Student: The target is a Methylobacterium protein with an (S)-ureidoglycine aminohydrolase cupin domain. Its site is mostly loops, with some strand surface, and the binder is a nanobody.

Target: MGSGVRTVDFAGSPRPCKPYRPDPGRIVSGDPAQTVSVAYQSDDGLFSAGTWTCQPGKWHIDFAQNEFVHILEGVVVVTDGDGLAKTYRAGDAFVSPAGFSGTWDVREPVRKYFTLGGPPG

Starting binder: DVQLVESGGGLVQPGGSLRLSCAASGFGVDLFMMGWFRQAPGKEREFIGAINIRVLFKYYAISERGRFTISRDNSKNTLYLQMNSLRPEDTAVYYCAADEYDNSNVYSPESYKYWGQGTLVTVSS

In silico complex, binder last:
Amino acid sequence: MGSGVRTVDFAGSPRPCKPYRPDPGRIVSGDPAQTVSVAYQSDDGLFSAGTWTCQPGKWHIDFAQNEFVHILEGVVVVTDGDGLAKTYRAGDAFVSPAGFSGTWDVREPVRKYFTLGGPPG
Amino acid sequence: DVQLVESGGGLVQPGGSLRLSCAASGFGVDLFMMGWFRQAPGKEREFIGAINIRVLFKYYAISERGRFTISRDNSKNTLYLQMNSLRPEDTAVYYCAADEYDNSNVYSPESYKYWGQGTLVTVSS
Repeated sequence: MGSGVRTVDFAGSPRPCKPYRPDPGRIVSGDPAQTVSVAYQSDDGLFSAGTWTCQPGKWHIDFAQNEFVHILEGVVVVTDGDGLAKTYRAGDAFVSPAGFSGTWDVREPVRKYFTLGGPPG
Repeated sequence: DVQLVESGGGLVQPGGSLRLSCAASGFGVDLFMMGWFRQAPGKEREFIGAINIRVLFKYYAISERGRFTISRDNSKNTLYLQMNSLRPEDTAVYYCAADEYDNSNVYSPESYKYWGQGTLVTVSS
């Protein structure tokens, strides 16, 4: 059975969507306008990969999925529910486990690769 | 102001299929997320699936994987739910939901501002 399954390049991803924003009630400061381009999503929706951008701003996040992040450009400070802040810059990678609750504070315009896995546990 | 109207519900035999539609109208702003929930008598609303309509990211409840498929027709501003291999346990009122913003938790009813009135699906012999 020839599957025809091949690798998917991020470089060939669709044009980014028009900008969107967090719920205004979650925004702490700035105008964190965001875009996303989907490189791949499995048919069952259990795995997604793409590129995301965000303009400077800070907002509250309650994130339901596991996320792998590779920062390509910019600076973001991620603060968890206990108040621990970590700064991520170009070249850094991290995982945001499902259930993360805290803030993202984009200090310089961010571009990241990401993958998303699993429905919430 | 946004209005959501579900249609396509009805009586179907076990093992059958139905396609539900949700027509969205009256928009003053772009919607970001649309989804389907259901509520059986005496139970809480249950997430079925959702779609980020900007980039067509799809989300499904694990229990419904493989049986239900969400799709959207941009030309008609309509969200669809294709339901296959229906079982008596699928009997419920099916609701369309939508929101303007990224609320991060697409699986929760509290993440959706707009709701339709529902369409009844009955799976019975």

How do they meet?

Tutor: Every structure and outcome here is a computational prediction, judged at the interface rather than measured. Numbering runs sequentially along each chain, without an antibody scheme. The binder's CDR1 loop meets target Lys18 and Tyr20, CDR2 covers target Val36, Val38 and Gln41, and CDR3 reaches the target stretches around Pro22, Ala64 and Pro119.

Student: What do p.Lys58Arg and p.Tyr107Arg do to the binder?

Tutor: This candidate is far inferior by the score, so the start remains the working design. Originally, binder Lys58 hydrogen-bonds through its backbone to target Gln41, and Tyr107 rests against target Ala64, Gln65, Pro119 and Pro120. No reliable pose emerges afterward. Arginine may be a poor replacement for a ring lying against prolines.

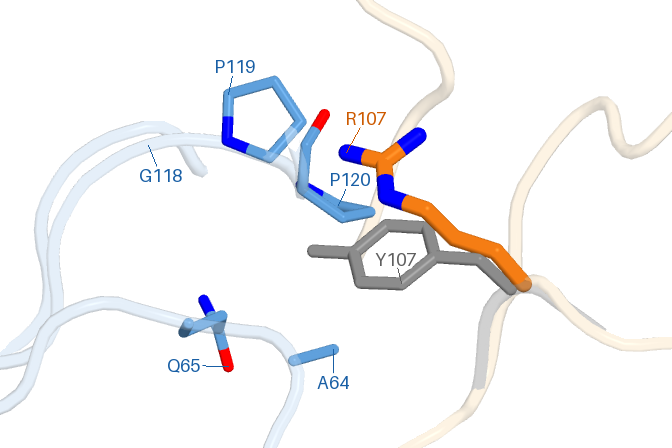
Binder p.Tyr107Arg is overlaid on the earlier pose, with the old side chain gray, the new one orange, and target residues including Ala64 and Pro119 blue. Throughout, dashed lines are the polar contacts of just the one model drawn; the text counts only contacts that most of the models share.

Student: And p.Leu56Gly with p.Phe57Leu, in CDR2?

Tutor: That pair is superior by the score and becomes the working design. Binder position 56 only grazes target Gln41 either way. Leu57 keeps the contacts with target Val38 and Gln41 but gives up Ser48 and Phe114. A smaller hydrophobic group may fit more easily, or glycine may relax the loop; their effects cannot be separated.

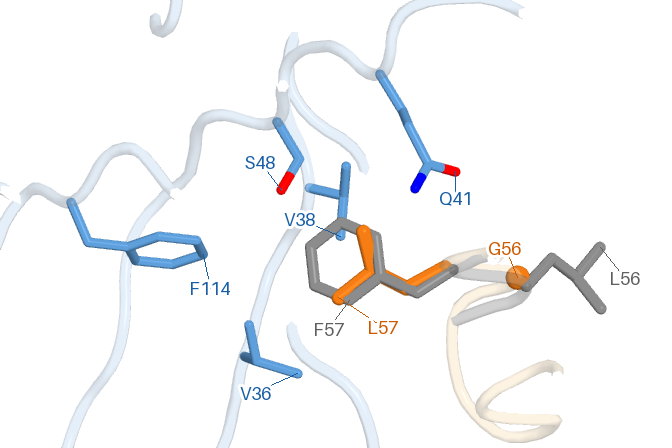
Binder p.Phe57Leu and p.Leu56Gly appear beside target Val38, Gln41 and Phe114.

Student: What about p.Tyr59Phe, p.Asp102Asn and p.Tyr107Asp?

Tutor: By the score, they are inferior to the working design. Binder Phe59 still meets target Gln65, but Asn102 loses a backbone hydrogen bond with target Asp23. Asp107 touches target Pro120 instead of Ala64, Gln65 and Pro119. New contacts from neighboring CDR3 residues apparently fail to compensate.

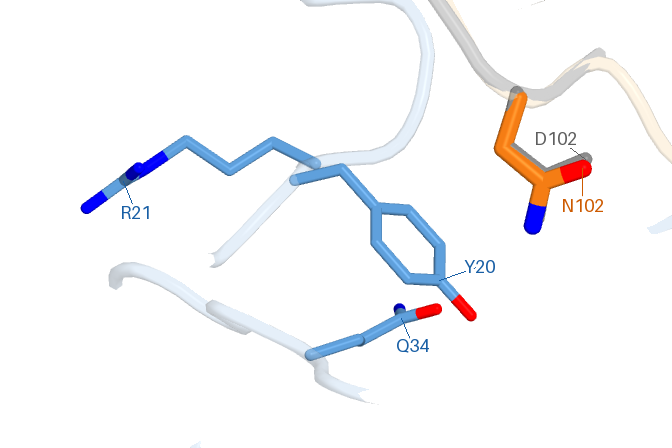
Binder p.Asp102Asn is shown with target Tyr20, Arg21 and Gln34.

Student: How do p.Phe32Leu, p.Leu57Asp and p.Tyr101Leu fare?

Tutor: They are far inferior by the score, with no dependable placement. The binder gives up rings that lie against target Tyr20 and Pro22 through Pro24, and puts a charge where leucine meets target Val38. Either could plausibly disrupt nonpolar packing.

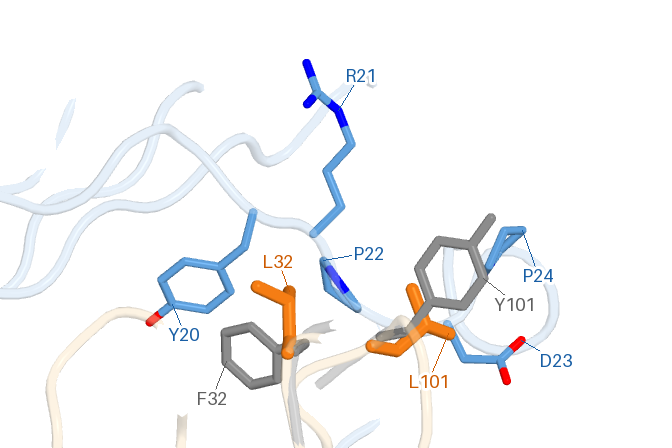
Binder p.Tyr101Leu and p.Phe32Leu are overlaid on the earlier pose near target Tyr20 through Pro24.

Student: Suppose the substitutions are p.Gly56Ile and p.Ser104Tyr?

Tutor: The result is much inferior by the score. In the working design, Gly56 skims target Gln41 and Ser104 sits against target Phe63. Both replacements add bulk, so crowding is possible, but the pose is too uncertain to tell.

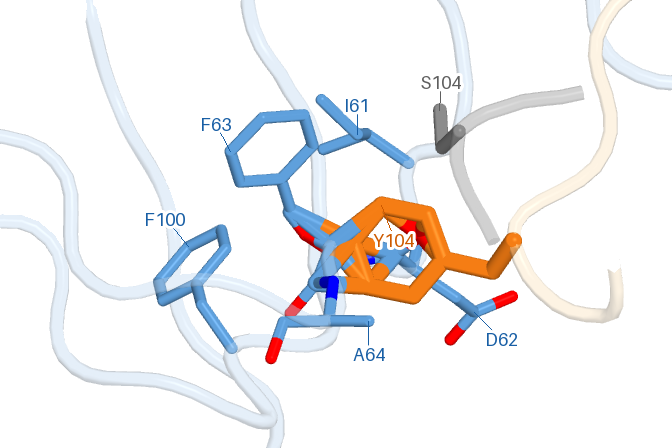
Binder p.Ser104Tyr appears with target Asp62, Phe63 and Ala64.

Student: What happens with p.Leu57Gln and p.Lys58His?

Tutor: They are about level by the score, so the working design stays. Binder Gln57 still touches target Val38 and adds a hydrogen bond to Ser48. His58 adds bonds to target Gln41 and the backbone of Ser42 and Asp43. These may only repay the cost of taking polar groups out of water.

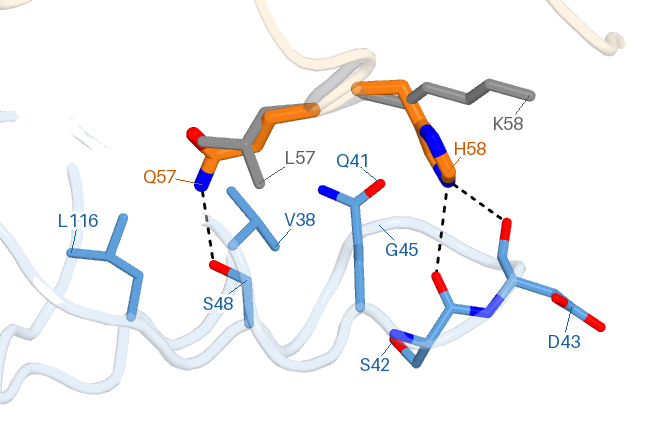
Binder p.Leu57Gln and p.Lys58His are drawn with target Val38, Gln41, Ser42, Asp43 and Ser48.

Student: And p.Leu57Gly with p.Asn103Asp?

Tutor: This candidate is far inferior by the score and cannot be placed reliably. Glycine removes the binder side chain covering target Val38. Binder Asn103 lies at the fringe of target Asp23, Arg26 and Asp62, where a negative charge might be repelled by the two acids.

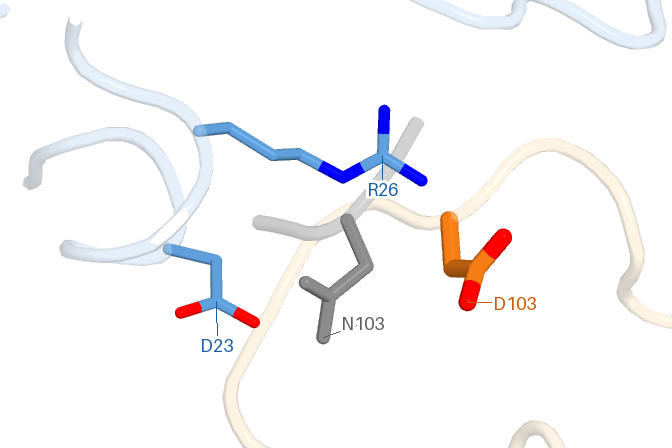
Binder p.Asn103Asp is shown near target Asp23 and Arg26.

Student: What of p.Leu57Trp, p.Tyr101Asp and p.Tyr107Val?

Tutor: By the score they are greatly inferior, and the pose is unresolved. The binder loses two tyrosines that cover target prolines, while tryptophan may be too large beside target Val38 and Gln41. No single cause is isolated.

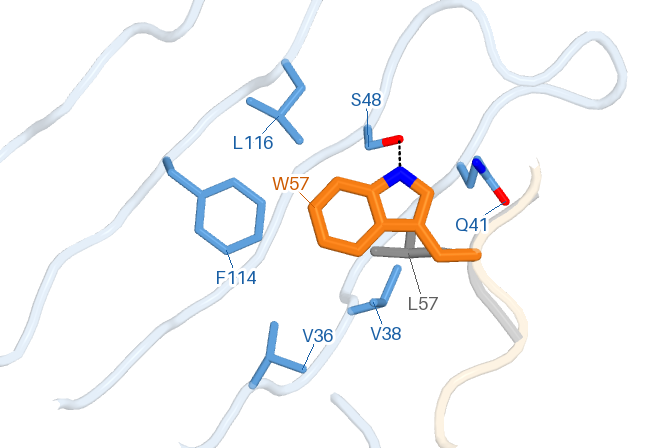
Binder p.Leu57Trp appears among target Val38, Gln41 and Phe114.

Student: How about p.Arg54Leu, p.Tyr59Asn and p.Asp102Glu?

Tutor: That combination is inferior by the score. Binder Leu54 gains contact with target Tyr20 but loses arginine's hydrogen bonds to the Lys18 and Pro19 backbone. Asn59 scarcely reaches target Gln65, while Glu102 preserves aspartate's contacts. The lost bonds or the lost ring could be responsible.

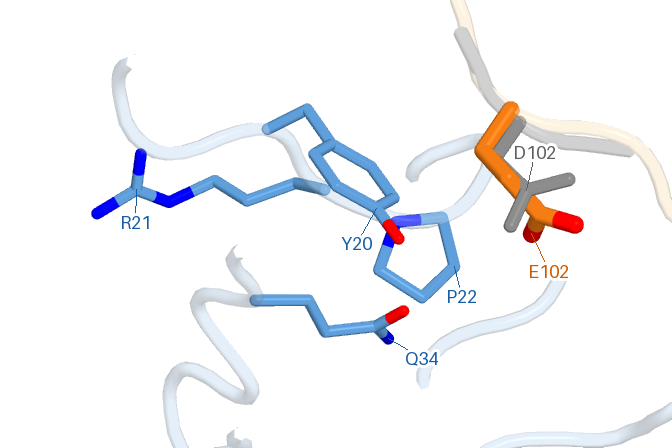
Binder p.Asp102Glu is drawn beside target Tyr20, Arg21 and Pro22.

Student: What follows from p.Val55Tyr, p.Leu57Asn and p.Ser104Leu?

Tutor: A candidate far inferior by the score, in a shifted pose. Binder Tyr55 leaves target Cys17 and Val38 and hydrogen-bonds to Tyr20 and Trp52. Asn57 moves to target Gln65, and Leu104 to target Asp62. The binder's framework loses contacts with target Asp44 and Pro119, suggesting that local gains cost the wider fit.

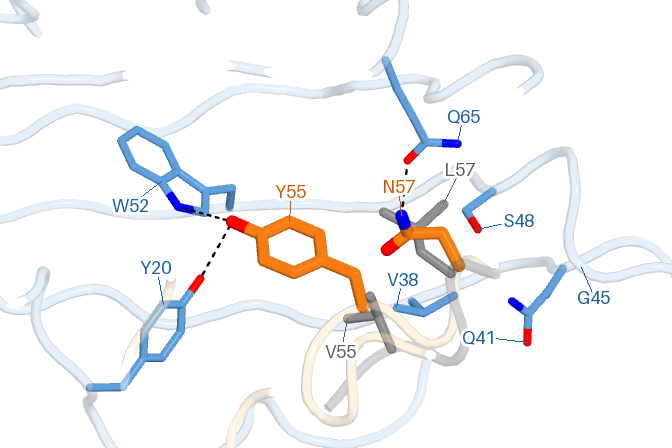
Binder p.Val55Tyr and p.Leu57Asn appear near target Tyr20, Trp52 and Gln65, with the old binder overlaid on the new pose.

Student: And p.Asp30Tyr, p.Gly56Tyr and p.Leu57Ser?

Tutor: These are far inferior by the score, leaving no trustworthy pose. Replacing binder Asp30 removes the charge that pairs with target Lys18, and serine offers target Val38 less nonpolar surface than leucine. Both are plausible costs, as is added bulk beside target Gln41.

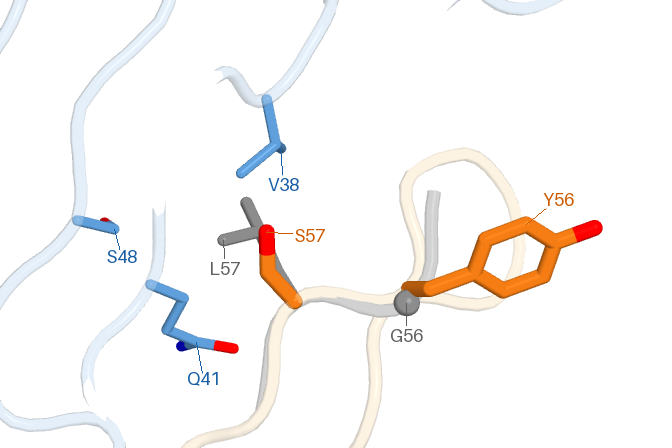
Binder p.Leu57Ser and p.Gly56Tyr are overlaid on the earlier pose beside target Val38, Gln41 and Ser48.

Student: Where do p.Arg54Gly, p.Val106Thr and p.Tyr107Pro lead?

Tutor: To a much inferior result by the score. The binder shifts, and neither Gly54 nor Pro107 holds a consistent contact. Thr106 gains a hydrogen bond to target Arg26, apparently too little to replace the packing around target Cys17 and Ala64.

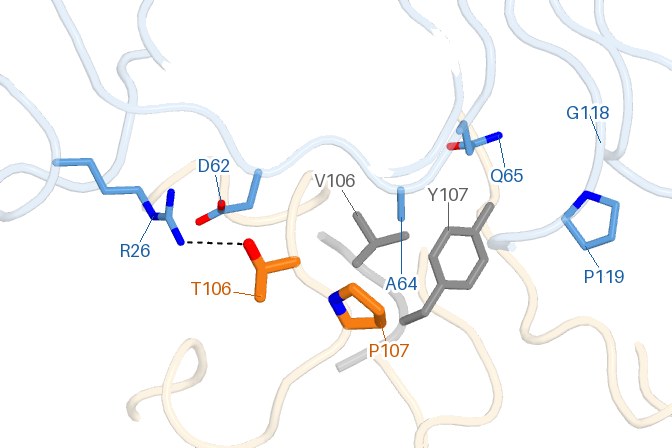
Binder p.Tyr107Pro and p.Val106Thr are shown with target Arg26, Ala64 and Pro119.

Student: What about p.Arg54Ile, p.Lys58Arg and p.Ser104Gly?

Tutor: This candidate is superior by the score, and all three substitutions enter the working design. Binder Ile54 gives up arginine's hydrogen bonds but lies against target Cys17, Lys18 and Tyr20, removing a positive charge near that lysine. Arg58 keeps the backbone bond to target Gln41. Gly104 trades contact with target Phe63 for a backbone hydrogen bond with Ala64. Less repulsion and a closer backbone approach may both help, though neither is isolated.

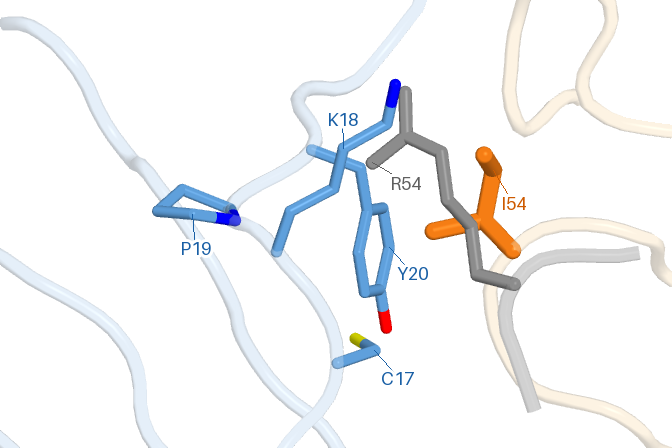
Binder p.Arg54Ile appears beside target Cys17 through Tyr20.

Student: How do p.Tyr101Lys and p.Tyr107Trp compare with that?

Tutor: They are far inferior by the score. Binder Lys101 touches target Asp23 but loses both flanking prolines. Trp107 keeps tyrosine's packing partners without its hydrogen bond to target Gln65, and binder Gly104 loses its backbone bond. An opposite charge at target Asp23 seems insufficient compensation.

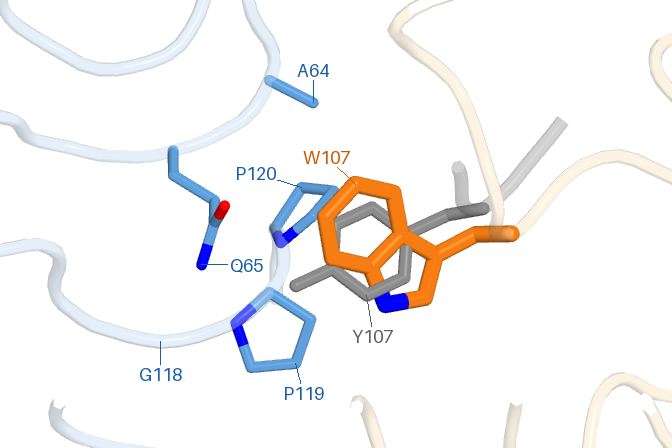
Binder p.Tyr107Trp is drawn with target Ala64, Gln65, Pro119 and Pro120.

Student: And p.Phe32Tyr, p.Asn103Asp and p.Tyr107Arg?

Tutor: By the score, that set is greatly inferior. Binder Tyr32 still meets target Tyr20, and Asp103 stays peripheral. Arg107, however, leaves target Ala64, Gln65 and Pro119, engaging only Pro120 and Gly121. Other CDR3 contacts with target Tyr20 and Pro22 disappear, suggesting a disturbance across the loop.

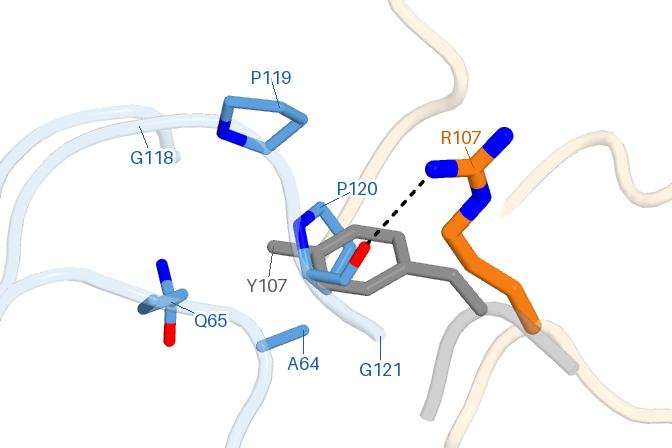
Binder p.Tyr107Arg is shown near target Gln65, Pro120 and Gly121.

Student: What do p.Ile54Gly and p.Gly104Ser do?

Tutor: They make the candidate far inferior by the score. Binder Gly54 only brushes target Cys17, and Asp30 loses its salt bridge to target Lys18. Ser104 regains target Phe63 but loses the Ala64 bond. Since earlier working designs tolerate that serine, losing isoleucine is the likelier main cost.

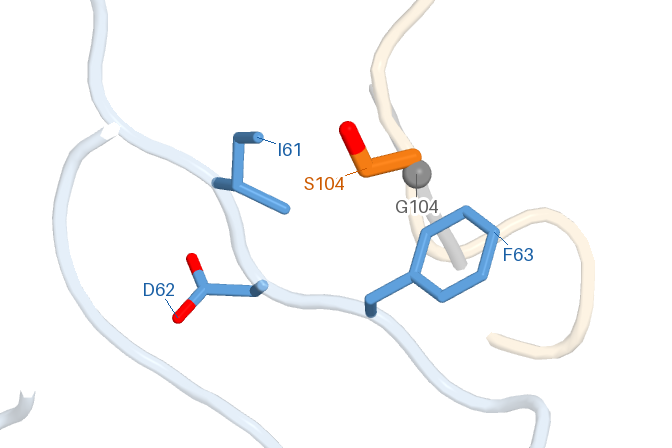
Binder p.Gly104Ser appears with target Ile61, Asp62 and Phe63.

Student: What about p.Val55Trp, p.Tyr101Leu and p.Asn103Asp?

Tutor: The outcome is much inferior by the score. Binder Trp55 reaches target Trp52 and Phe114, but Leu101 loses target Pro22 and Pro24, and Asp103 remains marginal. Contacts elsewhere with target Lys18, Tyr20 and Gln65 also go, so the deeper reach may unseat other residues.

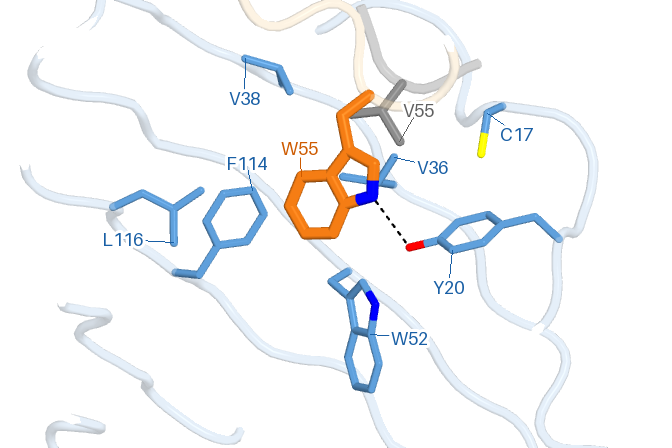
Binder p.Val55Trp is drawn among target Tyr20, Val36, Trp52 and Phe114.

Student: And p.Leu57Ser with p.Tyr59His?

Tutor: This pair is inferior by the score. Binder His59 keeps contact with target Gln65, but Ser57 no longer covers target Val38. The pose shifts, and binder Arg58 loses its bond to target Gln41 while gaining one to Asp43. Leucine may help hold CDR2 in position.

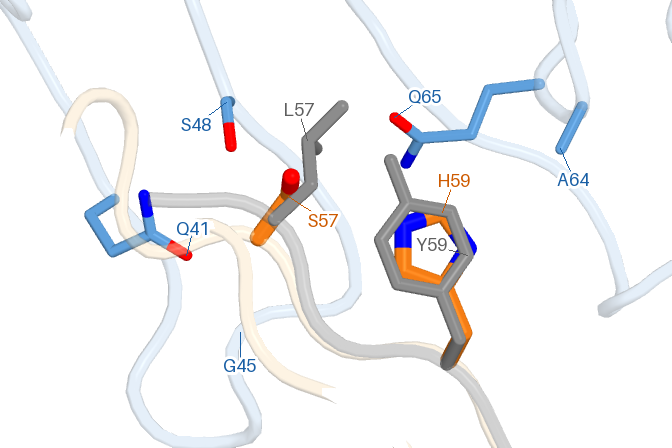
Binder p.Leu57Ser and p.Tyr59His appear near target Gln41, Ser48 and Gln65, with the old binder overlaid on the new pose.

Student: Which design is best overall?

Tutor: The one carrying p.Arg54Ile, p.Leu56Gly, p.Phe57Leu, p.Lys58Arg and p.Ser104Gly. It is far superior to the start by the score, and its interface is predicted with confidence.

Final binder: DVQLVESGGGLVQPGGSLRLSCAASGFGVDLFMMGWFRQAPGKEREFIGAINIIVGLRYYAISERGRFTISRDNSKNTLYLQMNSLRPEDTAVYYCAADEYDNGNVYSPESYKYWGQGTLVTVSS

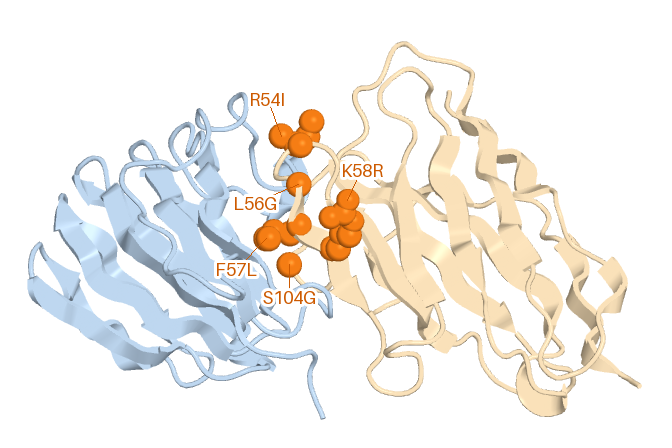
The final complex shows the target in pale blue and the binder in pale orange, with side chains that differ from the start as orange spheres.

Student: So what does this target want from a binder?

Tutor: The predictions favor moderately sized hydrophobic side chains in CDR2: Ile54 against target Cys17, Lys18 and Tyr20, Val55 against target Tyr20 and Val36, and Leu57 against target Val38, although Gln57 is tolerated alongside His58. In CDR3, they favor Tyr101 and Tyr107 against the target's prolines, with Gly104 bonding to the target backbone at Ala64. Binder Asp30 pairs with target Lys18, Phe32 meets target Tyr20, and the backbone at binder position 58 holds target Gln41.

Because the substitutions come in groups, these preferences are inferences. The predictions disfavor candidates that replace those CDR3 tyrosines, strip binder positions 54 or 57 to tiny residues, add bulk at 55 or 104, or put an acid at 103. Extra hydrogen bonds seem worth little when the surrounding packing is lost.